# Substitutions in a nanobody against a Moraxella WG repeat-containing protein

The target was a WG repeat-containing protein from Moraxella.

Target sequence: MVDFGLDYDFIYGFTDELSLVVKDDKYGFIDKTGKLVIGLDYDLALPFYAPILKIKDTTNPSINNEPIAFVGKKSGDKIQLGAIDKKGKAVIPLIYDDMQSDPFVHLIIVLKDGKFGVVGRTGSSILPLVYDNVKISTMYFMPFDLLPKNNDQPRQCTIYTLLN

Starting nanobody, numbered sequentially along the chain: QVQLQESGGGLVQAGGSLRLSCAASGTISVFSIMGWYRQAPGKQREWVAGINVFGNAQYADFVKGRFTISRDNAKNTVFLQMNSLKPEDTAVYYCNRRHLARDPAYDPWGKGTQVTVSS

Co-folded model of the target and the binder:
Amino acid sequence: MVDFGLDYDFIYGFTDELSLVVKDDKYGFIDKTGKLVIGLDYDLALPFYAPILKIKDTTNPSINNEPIAFVGKKSGDKIQLGAIDKKGKAVIPLIYDDMQSDPFVHLIIVLKDGKFGVVGRTGSSILPLVYDNVKISTMYFMPFDLLPKNNDQPRQCTIYTLLN
Amino acid sequence: QVQLQESGGGLVQAGGSLRLSCAASGTISVFSIMGWYRQAPGKQREWVAGINVFGNAQYADFVKGRFTISRDNAKNTVFLQMNSLKPEDTAVYYCNRRHLARDPAYDPWGKGTQVTVSS
């Protein structure tokens, strides 16, 4: 293991084989060999995360079980927000003013110019940017071992409410 | 607009435990860190712990190992489990939501909850 602590202002630790790093207020990602896989090009970044609930039917183009990282770049007086994959490719374009997500659902509430919408983890539109508010309400997903044993299936409930 | 409501403070003897709660109204950005700060009489407000929507937690050095921050995303609630309390932990504890992409002057604060640890 190579020590990169002197090369960066902070190293956040490895998730999904990449570590978020920051130097001079710029964010990027290194691999375990210390290679800068995603350059120090972002003004804001979060560590990679994968959804807690995997959706096995991936024929829906909105479904993406792979890790993504939420990122931002300055554009004028604002930071524009989106998400990238582990190769640094934008999977959700950096055009949003804010983003809200729950690790138990594959939907991302997005805000742009005062209006809310919903996109999938692939950036595909599910609800257009026309709503004054969107709330994703979910029943708390209990861990699998809290459900009936043997042949019983886990209970999952996702409730979407649109407030307008 | 996110509004924050703390609860769970009180009087406890040294070595005891308390669990603070912070309920948030409204939706929370992925770029938000929910956190706990404290302010003892005559001292500056200091950061205690923080957690993002994905469960990644960070702690101030002086409380690491004794306090645990956690969250329930379904209830929009963040918890601070405080064990092995010491008299120097006596303070008003404030919940805060820090939005990493916005001016911190607009970050909402709770009204605070008093924790008093007697010797």

All structures and binding effects here were predicted by computation, and none was measured in an experiment.

## Step 1: S29A and V53N

With S29A in CDR1 and V53N in CDR2, the nanobody ranked far worse than the starting design. Its S29 had hydrogen-bonded to target D98 and the backbone of target M99, while V53 had only grazed target S101 and P103. The variant could not be placed reliably. Alanine lacks serine's hydroxyl, a likely cause, although the substitutions were not separated.

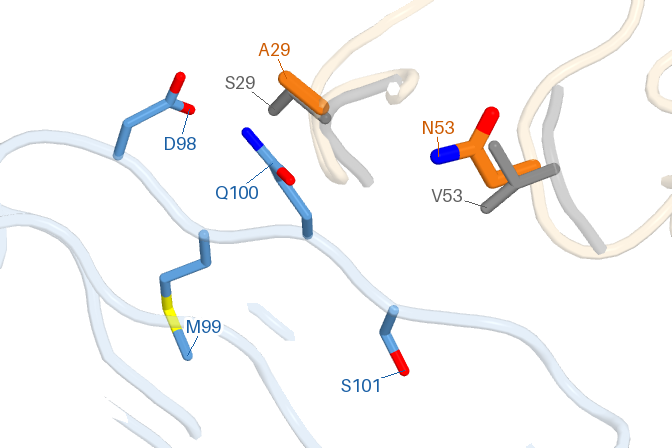
S29A and V53N near target D98, M99, Q100 and S101, with old side chains gray, new ones orange and target residues blue. Dashes in these pictures mark polar contacts in a single prediction; a bond that most other predictions lack is treated as absent in the text.

## Step 2: T27G and V53F

The pair T27G and V53F came out ahead of the starting design in the prediction. Glycine gave up threonine's hydrogen bond to target Q100 and nearly all its packing there. In CDR2, however, phenylalanine lay against target Y49, S101, D102 and P103, a loop surface that valine had hardly reached. That added packing plausibly outweighed the loss in CDR1. Both substitutions were carried forward into the running best.

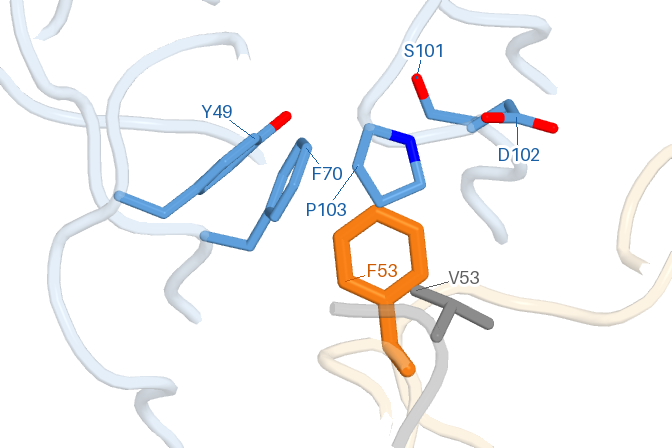
V53F beside target Y49, S101, D102 and P103.

## Step 3: S29P and F31I

Together, S29P and F31I were predicted to diminish binding sharply, and both were dropped. No dependable binding geometry emerged. Proline has neither a hydroxyl nor a backbone NH, so it probably could not replace the bonds from S29 to target D98 and M99. Isoleucine may also have underfilled the hydrophobic patch occupied by binder F31, made of target L44, L46, F70, V71 and L81.

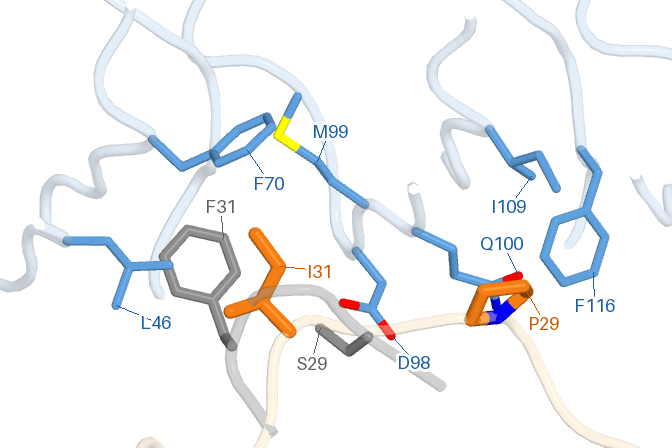
F31I and S29P laid onto the earlier pose, near target L46, F70, D98 and M99.

## Step 4: S29H and R102D

A variant carrying S29H and R102D scored far below the running best, and its position on the target was uncertain. Histidine may have been too bulky where serine had bonded to target D98 and M99. In CDR3, R102 had hydrogen-bonded to the backbone of target D97, and aspartate would bring a negative charge toward that acidic region. Either substitution could explain the result.

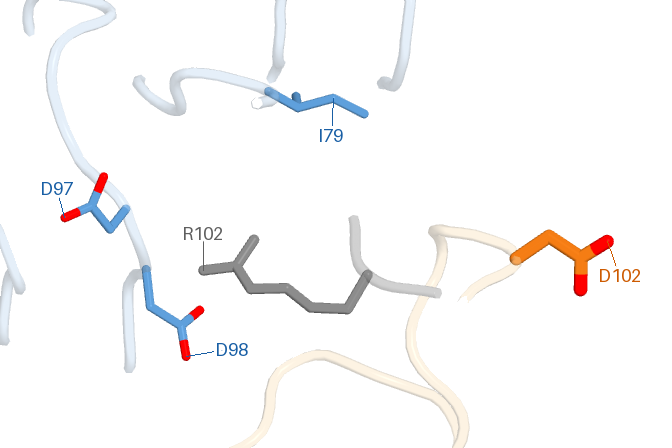
R102D laid onto the earlier pose, near target I79, D97 and D98.

## Step 5: G27S and N56D

Combining G27S with N56D was predicted to boost binding, and this became the running best. Serine restored CDR1 packing against target Q100. In CDR2, N56 had made no lasting contact, whereas aspartate hydrogen-bonded to target Y12 and Y49 and rested against the latter. A carboxylate is a good acceptor for tyrosine hydroxyls.

Binder N52 also gained a hydrogen bond to target Y49, and framework N73 gained one to the backbone of target P103. Binder F53 traded target S101 for V105. The polar additions probably helped, but the credit belonged to the pair.

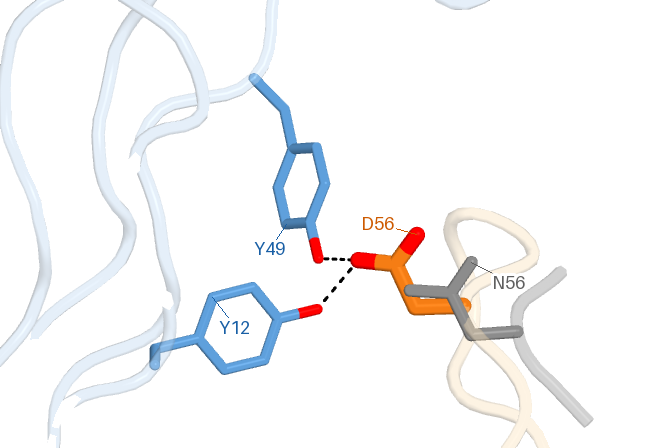
N56D beside target Y12 and Y49.

## Step 6: V30L

On its own, V30L ranked better than the running best and was kept. This CDR1 valine had touched target F70, M99 and Q100 and formed a backbone-to-backbone hydrogen bond with M99. Leucine preserved all of that and also reached target S101, V105 and I108. Its extra carbon apparently filled hydrophobic space without disturbing the backbone pairing. Elsewhere, binder R102 exchanged a salt bridge with target D98 for a hydrogen bond to the D97 backbone.

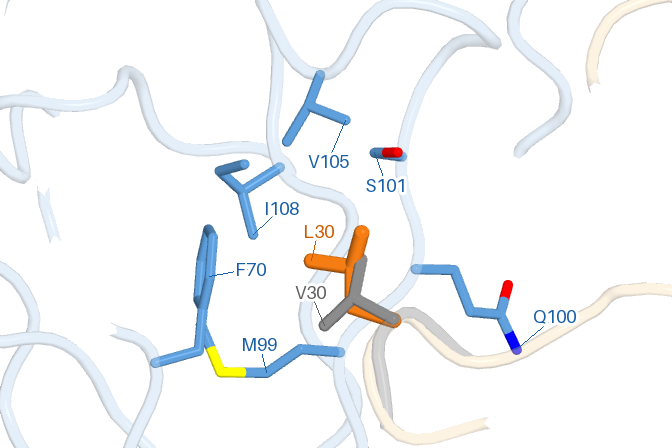
V30L among target F70, M99, Q100, S101, V105 and I108.

## Step 7: I28K

The I28K variant was predicted to bind far worse than the running best. Binder I28 had only brushed target Q100, yet with lysine there the complex could not be modelled reliably. The contacts did not explain this. Isoleucine may have supported the shape of CDR1 in a way that a flexible, charged side chain could not.

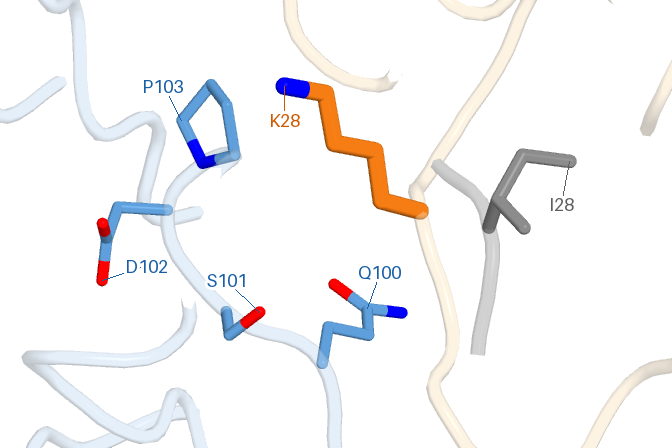
I28K laid onto the earlier pose, near target Q100, S101, D102 and P103.

## Step 8: S27H

S27H scored about level with the running best, so serine stayed. Histidine maintained the packing against target Q100 and extended to target K135. The added contact brought no evident benefit, suggesting that this CDR1 position had room for a ring but little use for it.

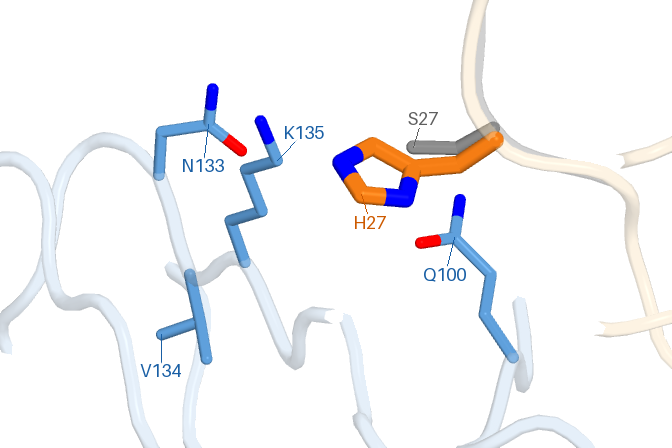
S27H near target Q100, N133, V134 and K135.

## Step 9: L30Y and A101S

Introducing L30Y and A101S left the nanobody far behind the running best in the prediction. Tyrosine retained most of leucine's contacts but lost target V105, as did binder F54, and the bond from binder N52 to target Y49 disappeared. In CDR3, serine touched target I79 and L81 just as alanine had. Both substitutions put a hydroxyl near hydrophobic side chains, which may have been costly, as may tyrosine's bulk.

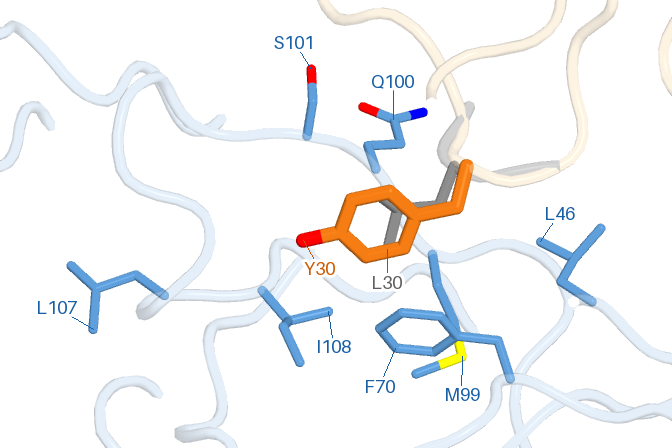
L30Y among target L46, F70, M99, Q100, S101 and I108.

## Step 10: L100F and R102G

The CDR3 substitutions L100F and R102G ranked far worse than the running best. Binder L100 had leaned on target L44, and R102 had bonded to the backbone of target D97. The variant had no trustworthy placement. Glycine removed arginine's hydrogen-bonding side chain and may have loosened the loop, while phenylalanine may have fitted poorly in leucine's place.

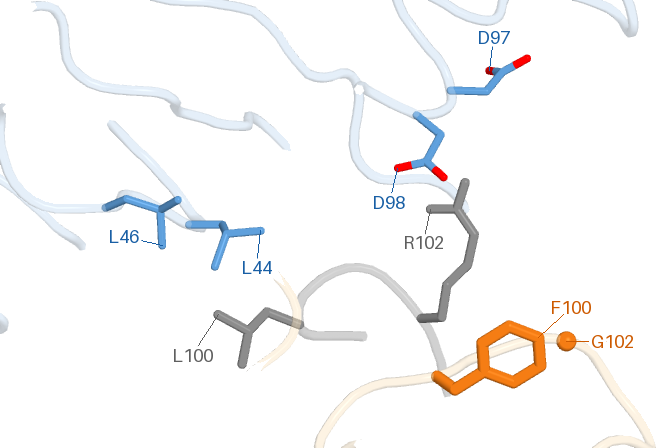
L100F and R102G laid onto the earlier pose, near target L44, L46, D97 and D98.

## Step 11: H99Y

H99Y alone was predicted to diminish binding greatly. This CDR3 histidine had both packed against target D98 and hydrogen-bonded to it, whereas tyrosine made no persistent target contact. Binder R102 also lost its bond to target D97, and binder L30 lost touch with target V105. Tyrosine can donate a hydrogen bond, but its longer reach probably put the donor in an unsuitable place.

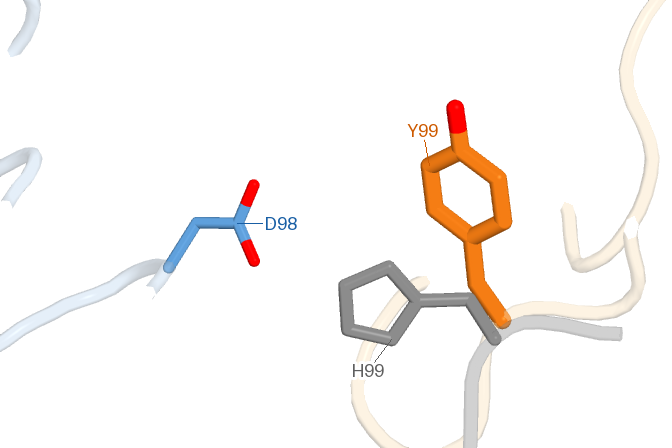
H99Y beside target D98.

## Step 12: F31H and F53Y

With F31H and F53Y, the design scored far below the running best and found no convincing position on the target. Binder F31 had covered the patch around target L44, L46, F70 and L81, while F53 had rested on target V105. Both replacements kept an aromatic ring but added polarity, which these hydrophobic surfaces may have been unable to satisfy.

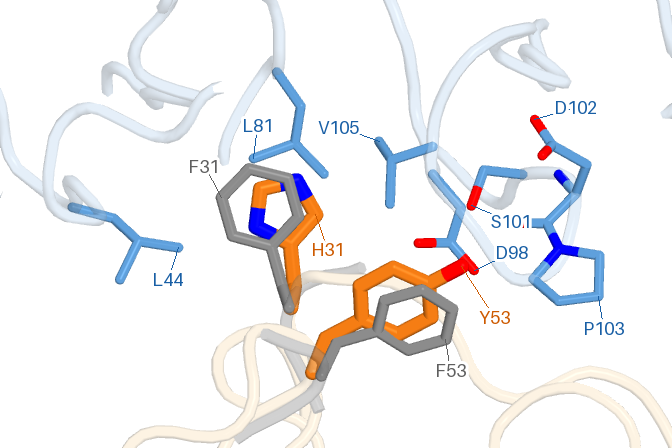
F31H and F53Y laid onto the earlier pose, near target L44, L81, P103 and V105.

## Step 13: F54W

The prediction for F54W was essentially a tie with the running best, and phenylalanine was retained. Tryptophan kept this CDR2 position's contacts with target Y49, I52, F70 and V105 and added target L46, while binder H99 stopped packing against target D98. The site seemed to accept a larger aromatic ring without rewarding it.

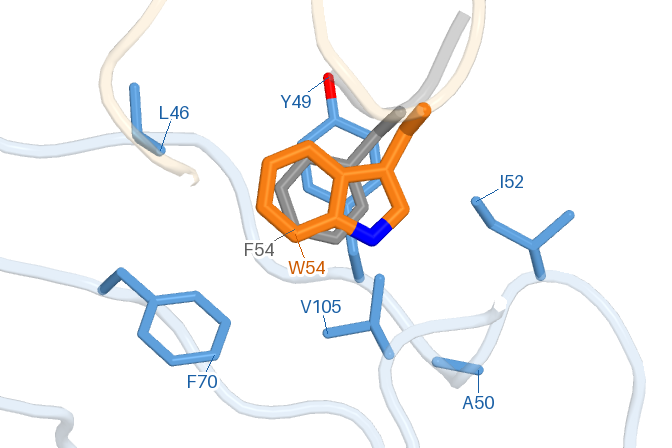
F54W among target L46, Y49, I52, F70 and V105.

## Step 14: L30M and D56Y

Pairing L30M with D56Y gave a nanobody predicted to bind far worse than the running best. Methionine held leucine's contacts except target V105. Tyrosine gave up aspartate's hydrogen bond and packing with target Y49 and lay against target T15 and P47 instead. Binder F53 and F54 also lost target V105, and binder N73 lost its bond to target P103. Either substitution may have unsettled the CDR2 side of the interface.

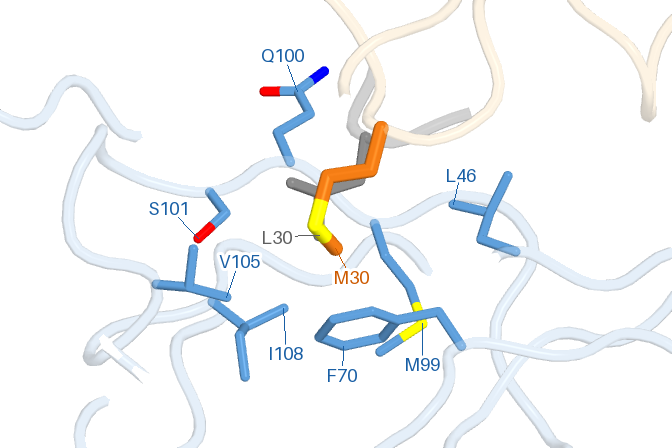
L30M among target F70, M99, Q100, S101, V105 and I108.

## Step 15: F31Y and R102H

F31Y and R102H together came out far behind the running best in the prediction, with no reliable model of the complex. Tyrosine would push a hydroxyl into the hydrophobic patch occupied by binder F31, and histidine may have been too short to reproduce arginine's bond to the target D97 backbone. Their separate costs remained unknown.

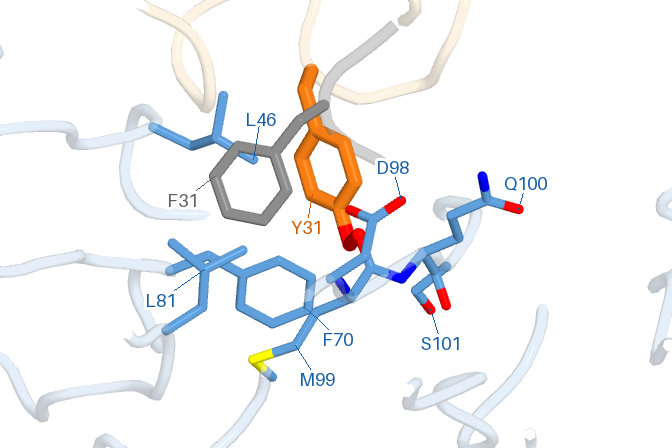
F31Y near target L46, F70, L81, D98 and M99.

## Step 16: F54I and L100W

The combination of F54I and L100W ranked far worse than the running best, and the nanobody shifted on the target. Isoleucine touched only target P47, abandoning Y49, I52, F70 and V105. Tryptophan kept target L44, added I79 and L81, and hydrogen-bonded to D98. Meanwhile, binder L30 lost target V105 and I108. The gains in CDR3 apparently could not repay the losses in the other loops.

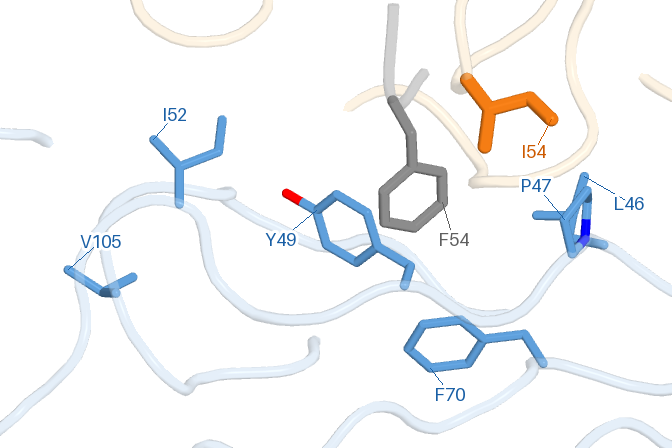
F54I near target P47, Y49, I52, F70 and V105.

## Step 17: L30W

L30W scored far below the running best. Leucine had fitted among target F70, M99, V105 and I108 while its backbone bonded to M99. With tryptophan, the nanobody could not be positioned with confidence. The rigid double ring was probably too large for this space.

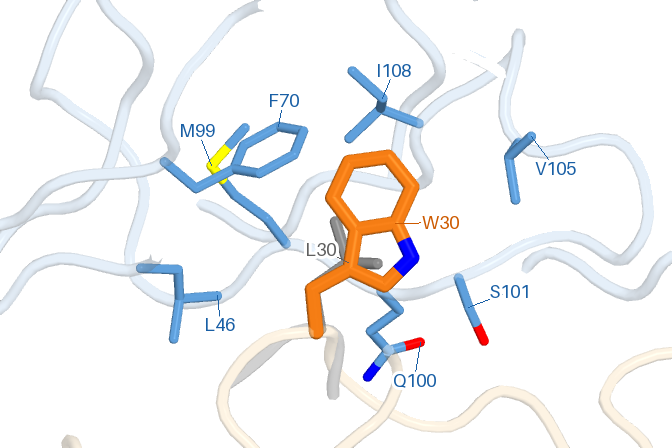
L30W near target F70, M99, Q100, S101, V105 and I108.

## The resulting design

The best design overall came from step 6. It carried T27S (by way of glycine), V30L, V53F and N56D, ranked far better than the start, and had a confidently predicted interface.

Final sequence: QVQLQESGGGLVQAGGSLRLSCAASGSISLFSIMGWYRQAPGKQREWVAGINFFGDAQYADFVKGRFTISRDNAKNTVFLQMNSLKPEDTAVYYCNRRHLARDPAYDPWGKGTQVTVSS

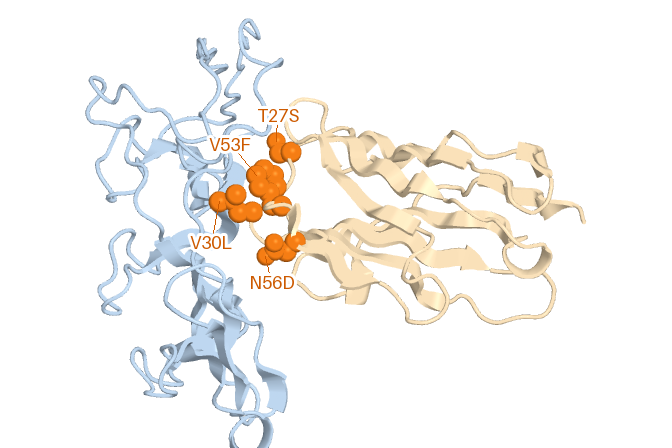
The whole final complex, with the target pale blue, the binder pale orange and side chains that differ from the start as orange spheres.

## What this target wanted from a binder

In CDR1, the predictions favored a small hydrogen-bonding serine at 29 facing target D98 and M99, leucine at 30 reaching target V105 and I108, and phenylalanine at 31 on the hydrophobic patch around target L46, F70 and L81. V30L was the only gain isolated to one substitution. Positions 29 and 31 were changed only in pairs, though always with large losses. Position 27 was more permissive.

In CDR2, they favored nonpolar aromatic rings at 53 and 54 near target V105, with tryptophan tolerated at 54, and N52 and D56 as hydrogen-bond partners for target Y49. In CDR3, they favored histidine at 99 against target D98 and, on evidence from pairs, hydrophobic L100 and A101 beside target L44, I79 and L81, with arginine at 102 near acidic target D97 and D98.

The predictions argued most directly against lysine at binder position 28, tryptophan at 30 and tyrosine at 99. Paired substitutions also suggested avoiding polar groups on the hydrophobic patches, and changes that cost contact with target V105 or Y49, even when new contacts formed elsewhere.